Scientist: The target is dTDP-4-dehydrorhamnose 3,5-epimerase: MKSEIEGVIVRYLKQYNDDRGWLVELFRQDEIGSGVCPVMSYVSLTRPGIVRGPHEHKDQTDLFCFIGPSTFRLYLWDNRKESSTFGNSIKLDLGEDRWAAVIVPPGVVHGYKNIGSRDGLVYNAANRLYAGEGRNEPVDEIRHEDDTNSPFKIEN

The starting minibinder is: MNFRSIQDMFQFFLLVMLLFEQGMSLEEILERLRERFGPRYVSQDGDELYFYPDGFNPDNADRFR

Co-folded model of the target and the binder:
């Protein structure tokens, strides 16, 4: 049991070192569920102290990787009213000292802060193309960061 | 499915991380990725680099989040 939010999966990644260099254990398709099929990926640079999100998706699942540089505090809130874990939240410090991949299903509000002292990278593989096939659909993003009354707050 | 395996995605992430740790800017990393994969497979929007394993959608690269 890796998290207190249904459908969120946290897999800590191990780095194996030998004389040739290093290897890392990867996520397997059977470990991320049948509904997660990444179709694109991106890497975001986030400066120290800067927050991204919080937001959620209606239909998109994210696969986040926190492998550094820097350390990120990841915030998750279960906003799915029909979920057995509705209203639960998780806070995890992940990155250069604690490599992890995190599956975030639709309806789970998420955001992260670079809590380290240097520029950091967060990696995401999404199971939906931004704005759909050929960019012909609305962006699947429900943004909470601009709502001053939002219960989904990331500390500064 | 456009990714063949999680390994292909993770190899992209590791390559970006390696180049960044060598001191390269995102712009320099983009150029390296374009040389390796071709300009249809990678793009940049501000502080984000995008990878499209099937090489589609260059028209809307600036809109990715």
């Amino acid at each position: 049991m890796k998290s207190e939010i249904e459908g969120v999966i946290v897999r800590y990644l191990k780095q194996y070192n030998d004389d040739r260099g290093w290897l890392v254990e990867l996520f397997r398709q059977d470990e991320i569920g049948s509904g997660v099929c990444p179709v694109m990926s991106y890497v975001s640079l986030t400066r120290p102290g800067i927050v991204r999100g919080p937001h959620e998706h209606k239909d998109q699942t994210d696969l986040f990787c926190f492998i550094g540089p820097s350390t990120f505090r990841l915030y998750l809130w279960d906003n799915r009213k029909e979920s057995s874990t509705f209203g639960n939240s998780i806070k995890l410090d992940l990155g250069e000292d604690r490599w992890a991949a995190v599956i975030v299903p639709p309806g789970v509000v998420h955001g992260y802060k670079n809590i380290g002292s240097r520029d950091g990278l967060v990696y995401n593989a999404a199971n939906r193309l931004y704005a759909g096939e050929g960019r012909n659909e609305p962006v699947d993003e429900i943004r909470h960061e601009d709502d001053t009354n939002s219960p989904f707050k990331i500390e500064n | 499915m456009n990714f063949r395996s999680i390994q292909d995605m993770f190899q992209f992430f590791l390559l970006v991380m390696l180049l960044f740790e060598q001191g390269m800017s995102l712009e320099e990393i983009l150029e390296r990725l374009r040389e390796r994969f071709g300009p249809r497979y990678v793009s940049q929007d501000g502080d984000e680099l995008y990878f499209y394993p099937d090489g589609f959608n260059p028209d809307n690269a600036d809109r990715f989040r």

Colleague: All structures and binding outcomes here are predictions, with no experiments behind them.

Scientist: What do the binder swaps D47F, L49I, N57Q and R65N do in the first round?

Colleague: Predicted affinity decreases. Binder positions 47 and 49 keep their backbone hydrogen bonds to target L45 and V43, but phenylalanine cannot make the aspartate's salt bridge to target R47. That loss may outweigh the new hydrogen bonds from binder N65 to target Y42 and H55, though no swap is isolated. The start remains the running best.

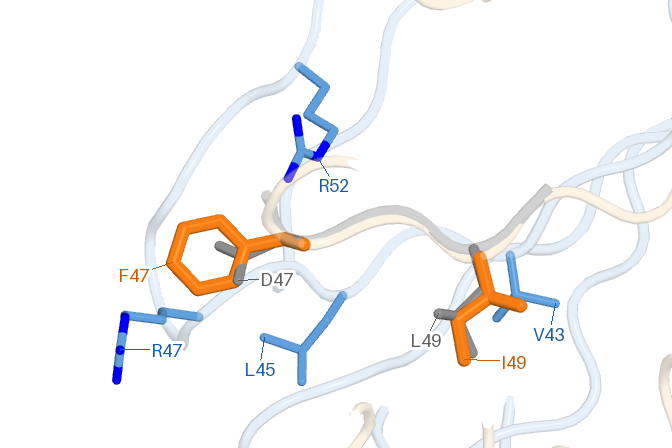
D47F and L49I, with old side chains gray, new ones orange, and target V43, L45, R47 and R52 blue. Each close-up shows one of several predicted models, with close polar atoms joined by dashes; the description keeps to bonds found in a majority of the models.

Scientist: What about N2V, F10I, F13W and L49W?

Colleague: The modelled interface deteriorates sharply, and the binder cannot be placed reliably. On its first helix, F13 had nestled among target S41, V43, C65 and Y123, while F10 met target L26 and C65. Tryptophan may be too bulky at 13, but the other swaps could share the blame.

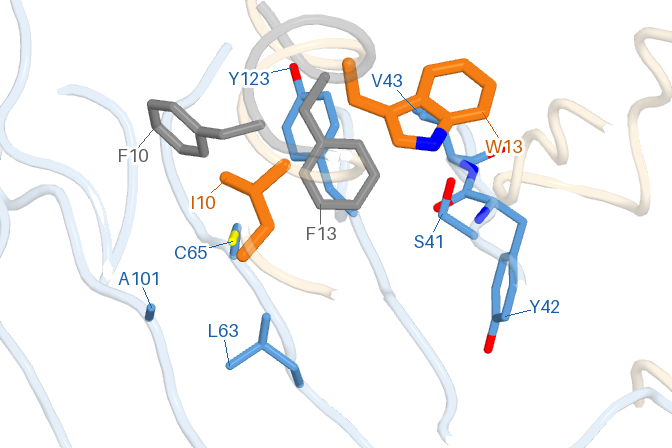
F13W and F10I overlaid on the earlier pose, near target V43, C65 and Y123.

Scientist: And Y50Q with R65A?

Colleague: Predicted binding is essentially unchanged, so neither is kept. On the binder's second strand, glutamine lies against target M40 and Y42 as tyrosine did, suggesting that a ring is optional there. Binder R65 had only grazed target M40.

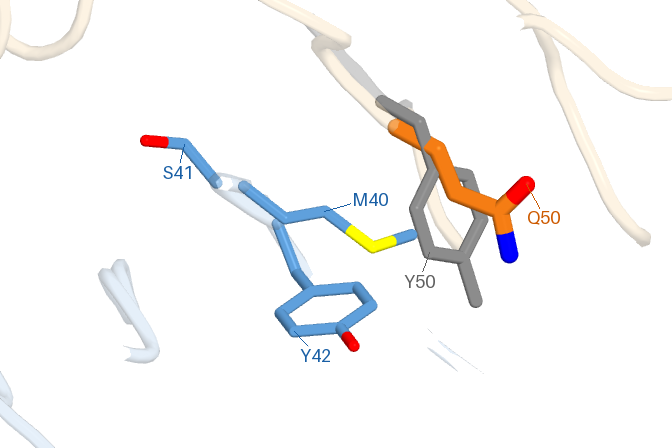
Y50Q beside target M40, S41 and Y42.

Scientist: How does M17F fare alone?

Colleague: Predicted affinity increases, making this the running best. Methionine on the first helix touched target W22, W99 and Y123; phenylalanine keeps Y123 and reaches G68 and P69. A flat, rigid ring may fit well against that target loop. Binder F10 also moves from target L26 and C65 to D19, R20 and L23.

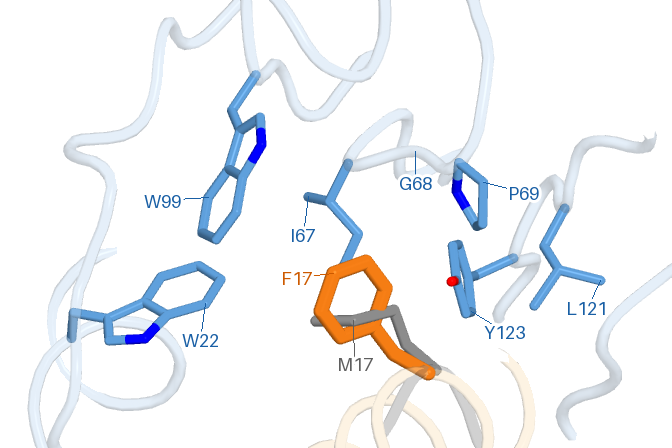
M17F among target W22, G68, P69, W99 and Y123.

Scientist: What happens with I6D, F20R, L26Q and F64A?

Colleague: They are predicted to be strongly deleterious, leaving no dependable binding geometry. Binder I6 had covered target F27, binder F20 and L26 shared target L45, and binder F64 met target M40 and Y130. Charged, polar or much smaller replacements probably suit these greasy surfaces poorly.

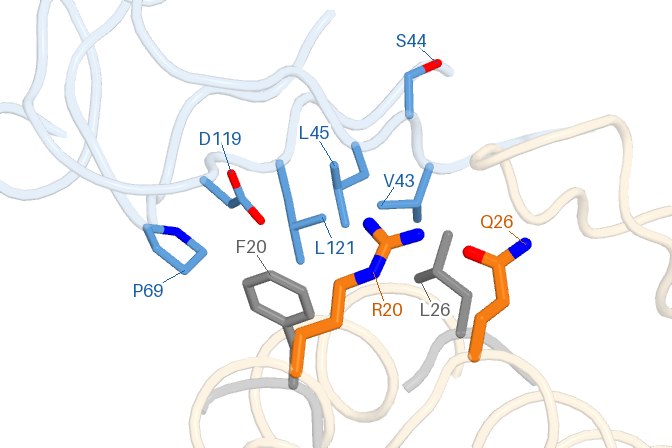
F20R and L26Q overlaid on the earlier pose, near target L45, P69 and L121.

Scientist: What does L14I do?

Colleague: It is predicted to be neutral, and leucine stays. This first-helix position trades contact with target D19 for W22 and L23, while binder F10 loses target R20. Either aliphatic shape seems acceptable.

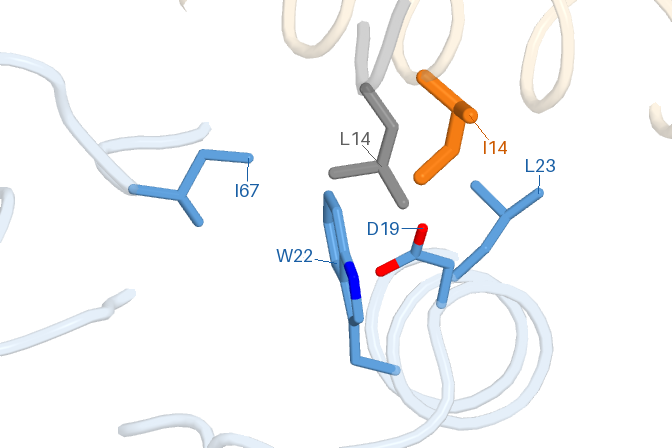
L14I beside target D19, W22 and L23.

Scientist: How about M1P and F10H?

Colleague: The modelled interface improves, and both join the running best. Binder F10 lay against target D19, R20 and L23; histidine instead rests on target L26 and F27 and hydrogen-bonds to their backbone. A ring with polar nitrogens may suit a loop offering both greasy side chains and free backbone groups. However, binder P1 also settles against target C37, which methionine only brushed, so the credit cannot be assigned.

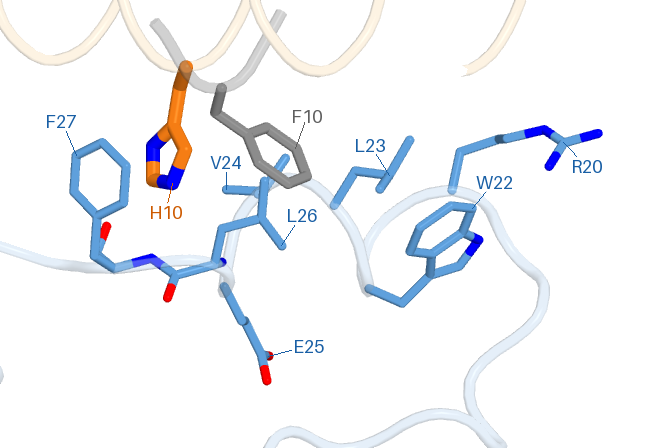
F10H near target R20, L23, L26 and F27.

Scientist: What follows from P1V, F17K, D59E and D62P?

Colleague: Predicted binding is improved, and all four are carried forward. Binder K17 keeps the phenylalanine's contacts with target W22, I67 and Y123, adds W99, and hydrogen-bonds to the I67 backbone. Lysine's hydrocarbon stem can lie along rings while its tip donates a hydrogen bond, which may explain the gain, though it is not isolated. Binder V1 still meets target C37, and the other loop swaps make little or no contact. Binder H10 also gains a bond to the target V24 backbone.

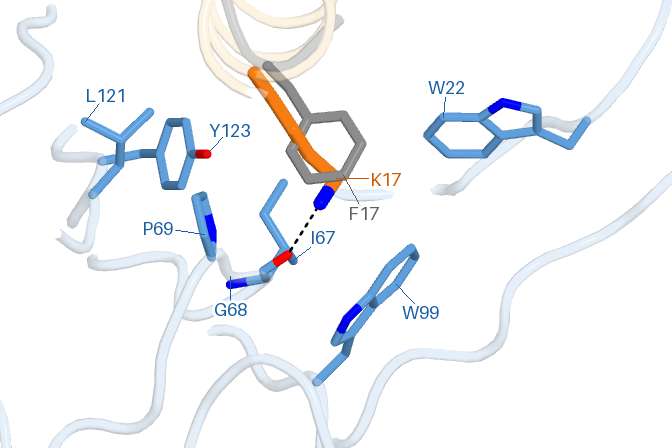
F17K among target W22, I67, W99 and Y123.

Scientist: And M9S, F13A, K17P and F20T?

Colleague: Predicted affinity decreases greatly, with no trustworthy placement of the binder. All four sit on the first helix's contact face, spanning target P38, V43, Y123 and L121. Small side chains would bury less of this surface, and proline probably disrupts the helix itself.

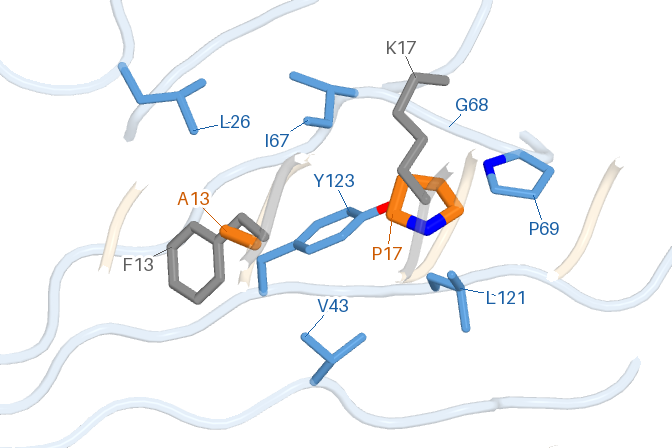
F13A and K17P overlaid on the earlier pose, near target V43, I67 and Y123.

Scientist: What do L26Y, L49H, Y52M and P53L give?

Colleague: A large reduction in predicted binding. The binder's strand slips along the target's: position 49 pairs with target L45 instead of V43, 51 with V43, and 53 with S41. Binder D47 loses its backbone bond to target L45, and binder Y26 lacks the leucine's contact there. Side chains can apparently decide the alignment even where backbones do the pairing.

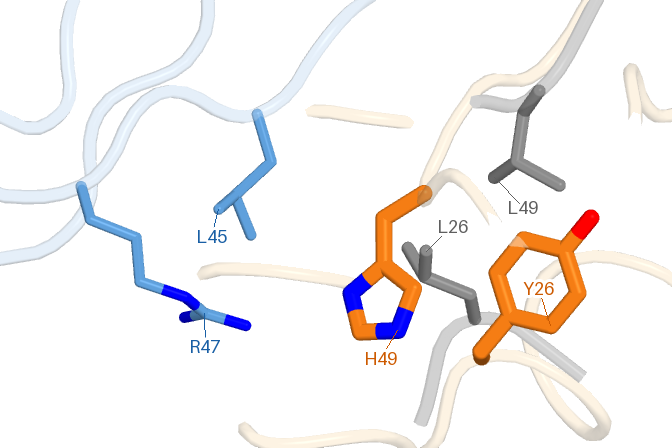
L49H and L26Y near target L45 and R47, with the old binder overlaid on the new pose.

Scientist: How does a round with I6V, F12L, L14A and F51L turn out?

Colleague: The modelled interface deteriorates markedly. The binder shifts, and its L12 loses the phenylalanine's hold on target S41, Y42 and V43. Binder V6, A14 and L51 still reach target F27, W22 and S41, respectively. Shrinking several hydrophobic residues together may leave the helix poorly seated.

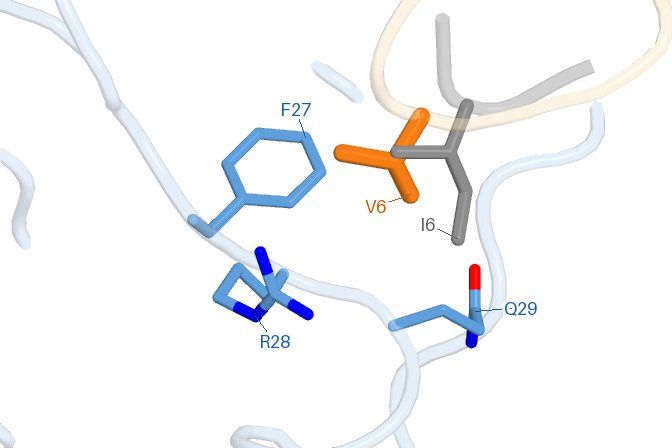
I6V beside target F27, R28 and Q29.

Scientist: What about Y50W?

Colleague: Predicted affinity holds about level, so tyrosine stays. Tryptophan covers the same target residues, M40 and Y42. Together with the earlier glutamine, this suggests a tolerant position where extra bulk earns nothing.

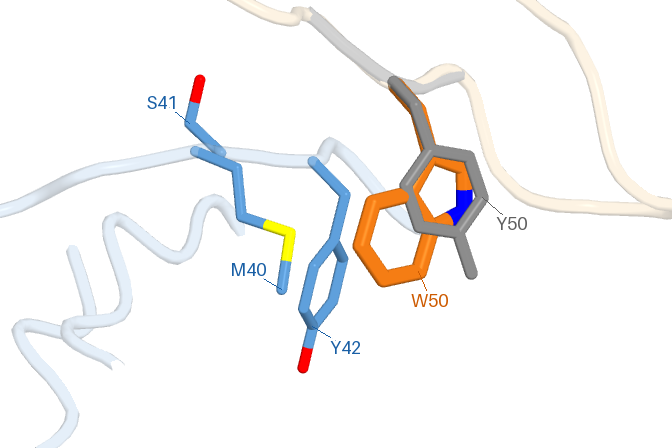
Y50W beside target M40, S41 and Y42.

Scientist: And E48K, on the same strand?

Colleague: This swap is predicted to be neutral and is not kept. Lysine still lies against target Y42 and S44 but drops the hydrogen bond to S44, while binder D47 gains a salt bridge to target R52. The changes may offset each other.

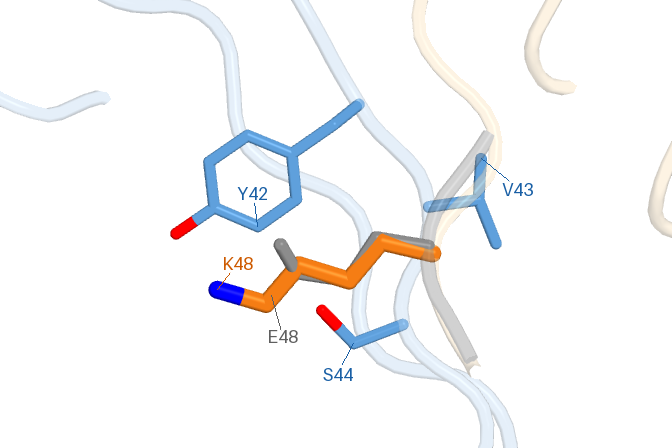
E48K beside target Y42, V43 and S44.

Scientist: What is the effect of F20H?

Colleague: Predicted binding is reduced. Phenylalanine on the first helix spanned target L45, P69, D119 and L121, whereas histidine retains only P69 and L121. Binder F13 also loses target C65, and binder K17 loses target Y123. This mostly nonpolar patch seems to prefer the larger, more hydrophobic ring.

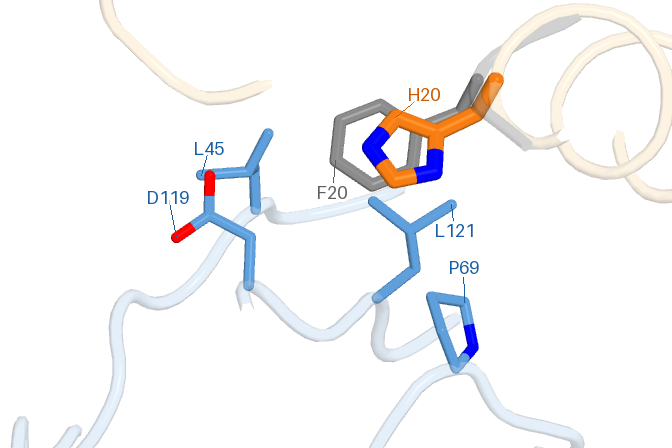
F20H among target L45, P69, D119 and L121.

Scientist: What if H10F and K17F are combined?

Colleague: The pair is predicted to be deleterious. Binder F10 still touches target L26, and binder F17 touches target W22, G68, P69 and Y123, but the hydrogen bonds to the target backbone at V24, L26 and I67 disappear. Phenylalanine's side chain has no donor, so this supports a role for polar groups at one or both positions.

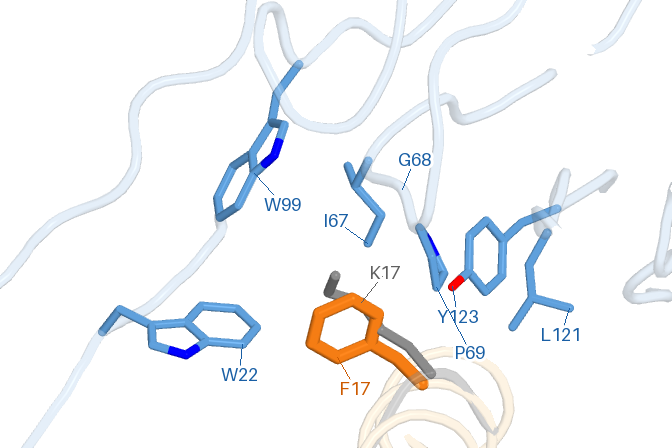
K17F among target W22, I67, P69 and Y123.

Scientist: How do F3E, H10F, K17Y and F64E fare?

Colleague: Predicted affinity decreases. Binder Y17 rests on target P69 and Y123, but its hydroxyl does not replace lysine's bond to target I67. Binder F10 moves to target L23 without histidine's hydrogen bonds. These losses are plausible causes, since neither new glutamate steadily contacts the target.

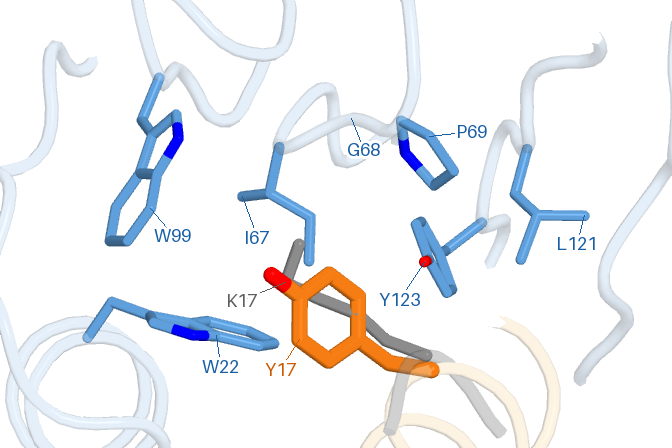
K17Y among target W22, I67, P69 and Y123.

Scientist: And F3H, F13L, V16F and E48F?

Colleague: The modelled interface deteriorates. Leucine at binder position 13 keeps target L26 and Y123 and adds I67, but gives up F27, S41, V43, C65, N124 and A125. Binder F16 newly reaches target L121 and binder F48 reaches target R52, while binder H3 makes no lasting contact. The additions apparently fail to make up for the ring at 13, although its effect is not isolated.

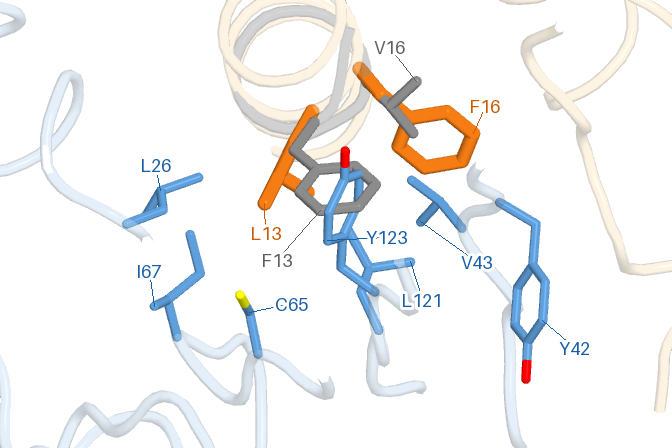
F13L and V16F near target V43, C65, L121 and Y123.

Scientist: Which design is best overall?

Colleague: The one from the eighth round, carrying M1V, F10H, M17K, D59E and D62P relative to the start. Its predicted binding is greatly improved, and its interface is modelled with confidence.

Its sequence is: VNFRSIQDMHQFFLLVKLLFEQGMSLEEILERLRERFGPRYVSQDGDELYFYPDGFNPENAPRFR

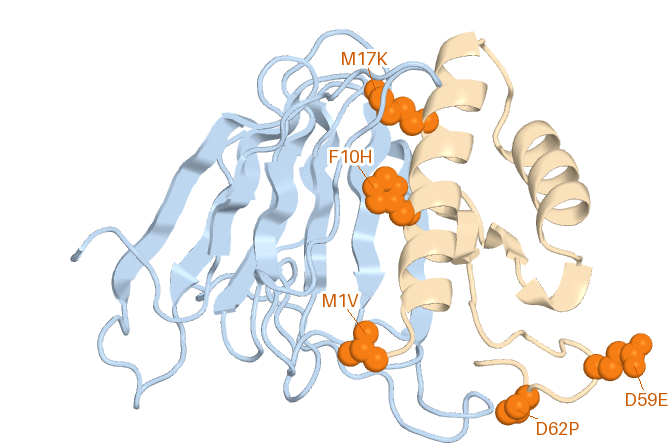
The final complex, with the target pale blue, the binder pale orange, and side chains that differ from the start as orange spheres.

Scientist: So what does this target want from a binder?

Colleague: The predictions favor a paired strand beside a largely hydrophobic helix. Binder positions 47, 49 and 51 bond through their backbones to target L45, V43 and S41. On the helix, phenylalanine is favored at 20, against target L45, P69 and L121. It is probably also favored at 13, between target V43, C65 and Y123, and at 12, over the target strand, though those two only change alongside other swaps. Binder I6, M9, L14, V16 and L26 supply the surrounding nonpolar contacts.

Beside the target's loops, the predictions favor side chains that both pack and hydrogen-bond to backbone: binder H10 at target V24 and L26, and binder K17 at target I67. Binder positions 48 and 50 appear tolerant. The models argue against shrinking the helix's main hydrophobic residues or making them polar, crowding position 13, putting proline mid-helix, or making swaps that shift the strand pairing.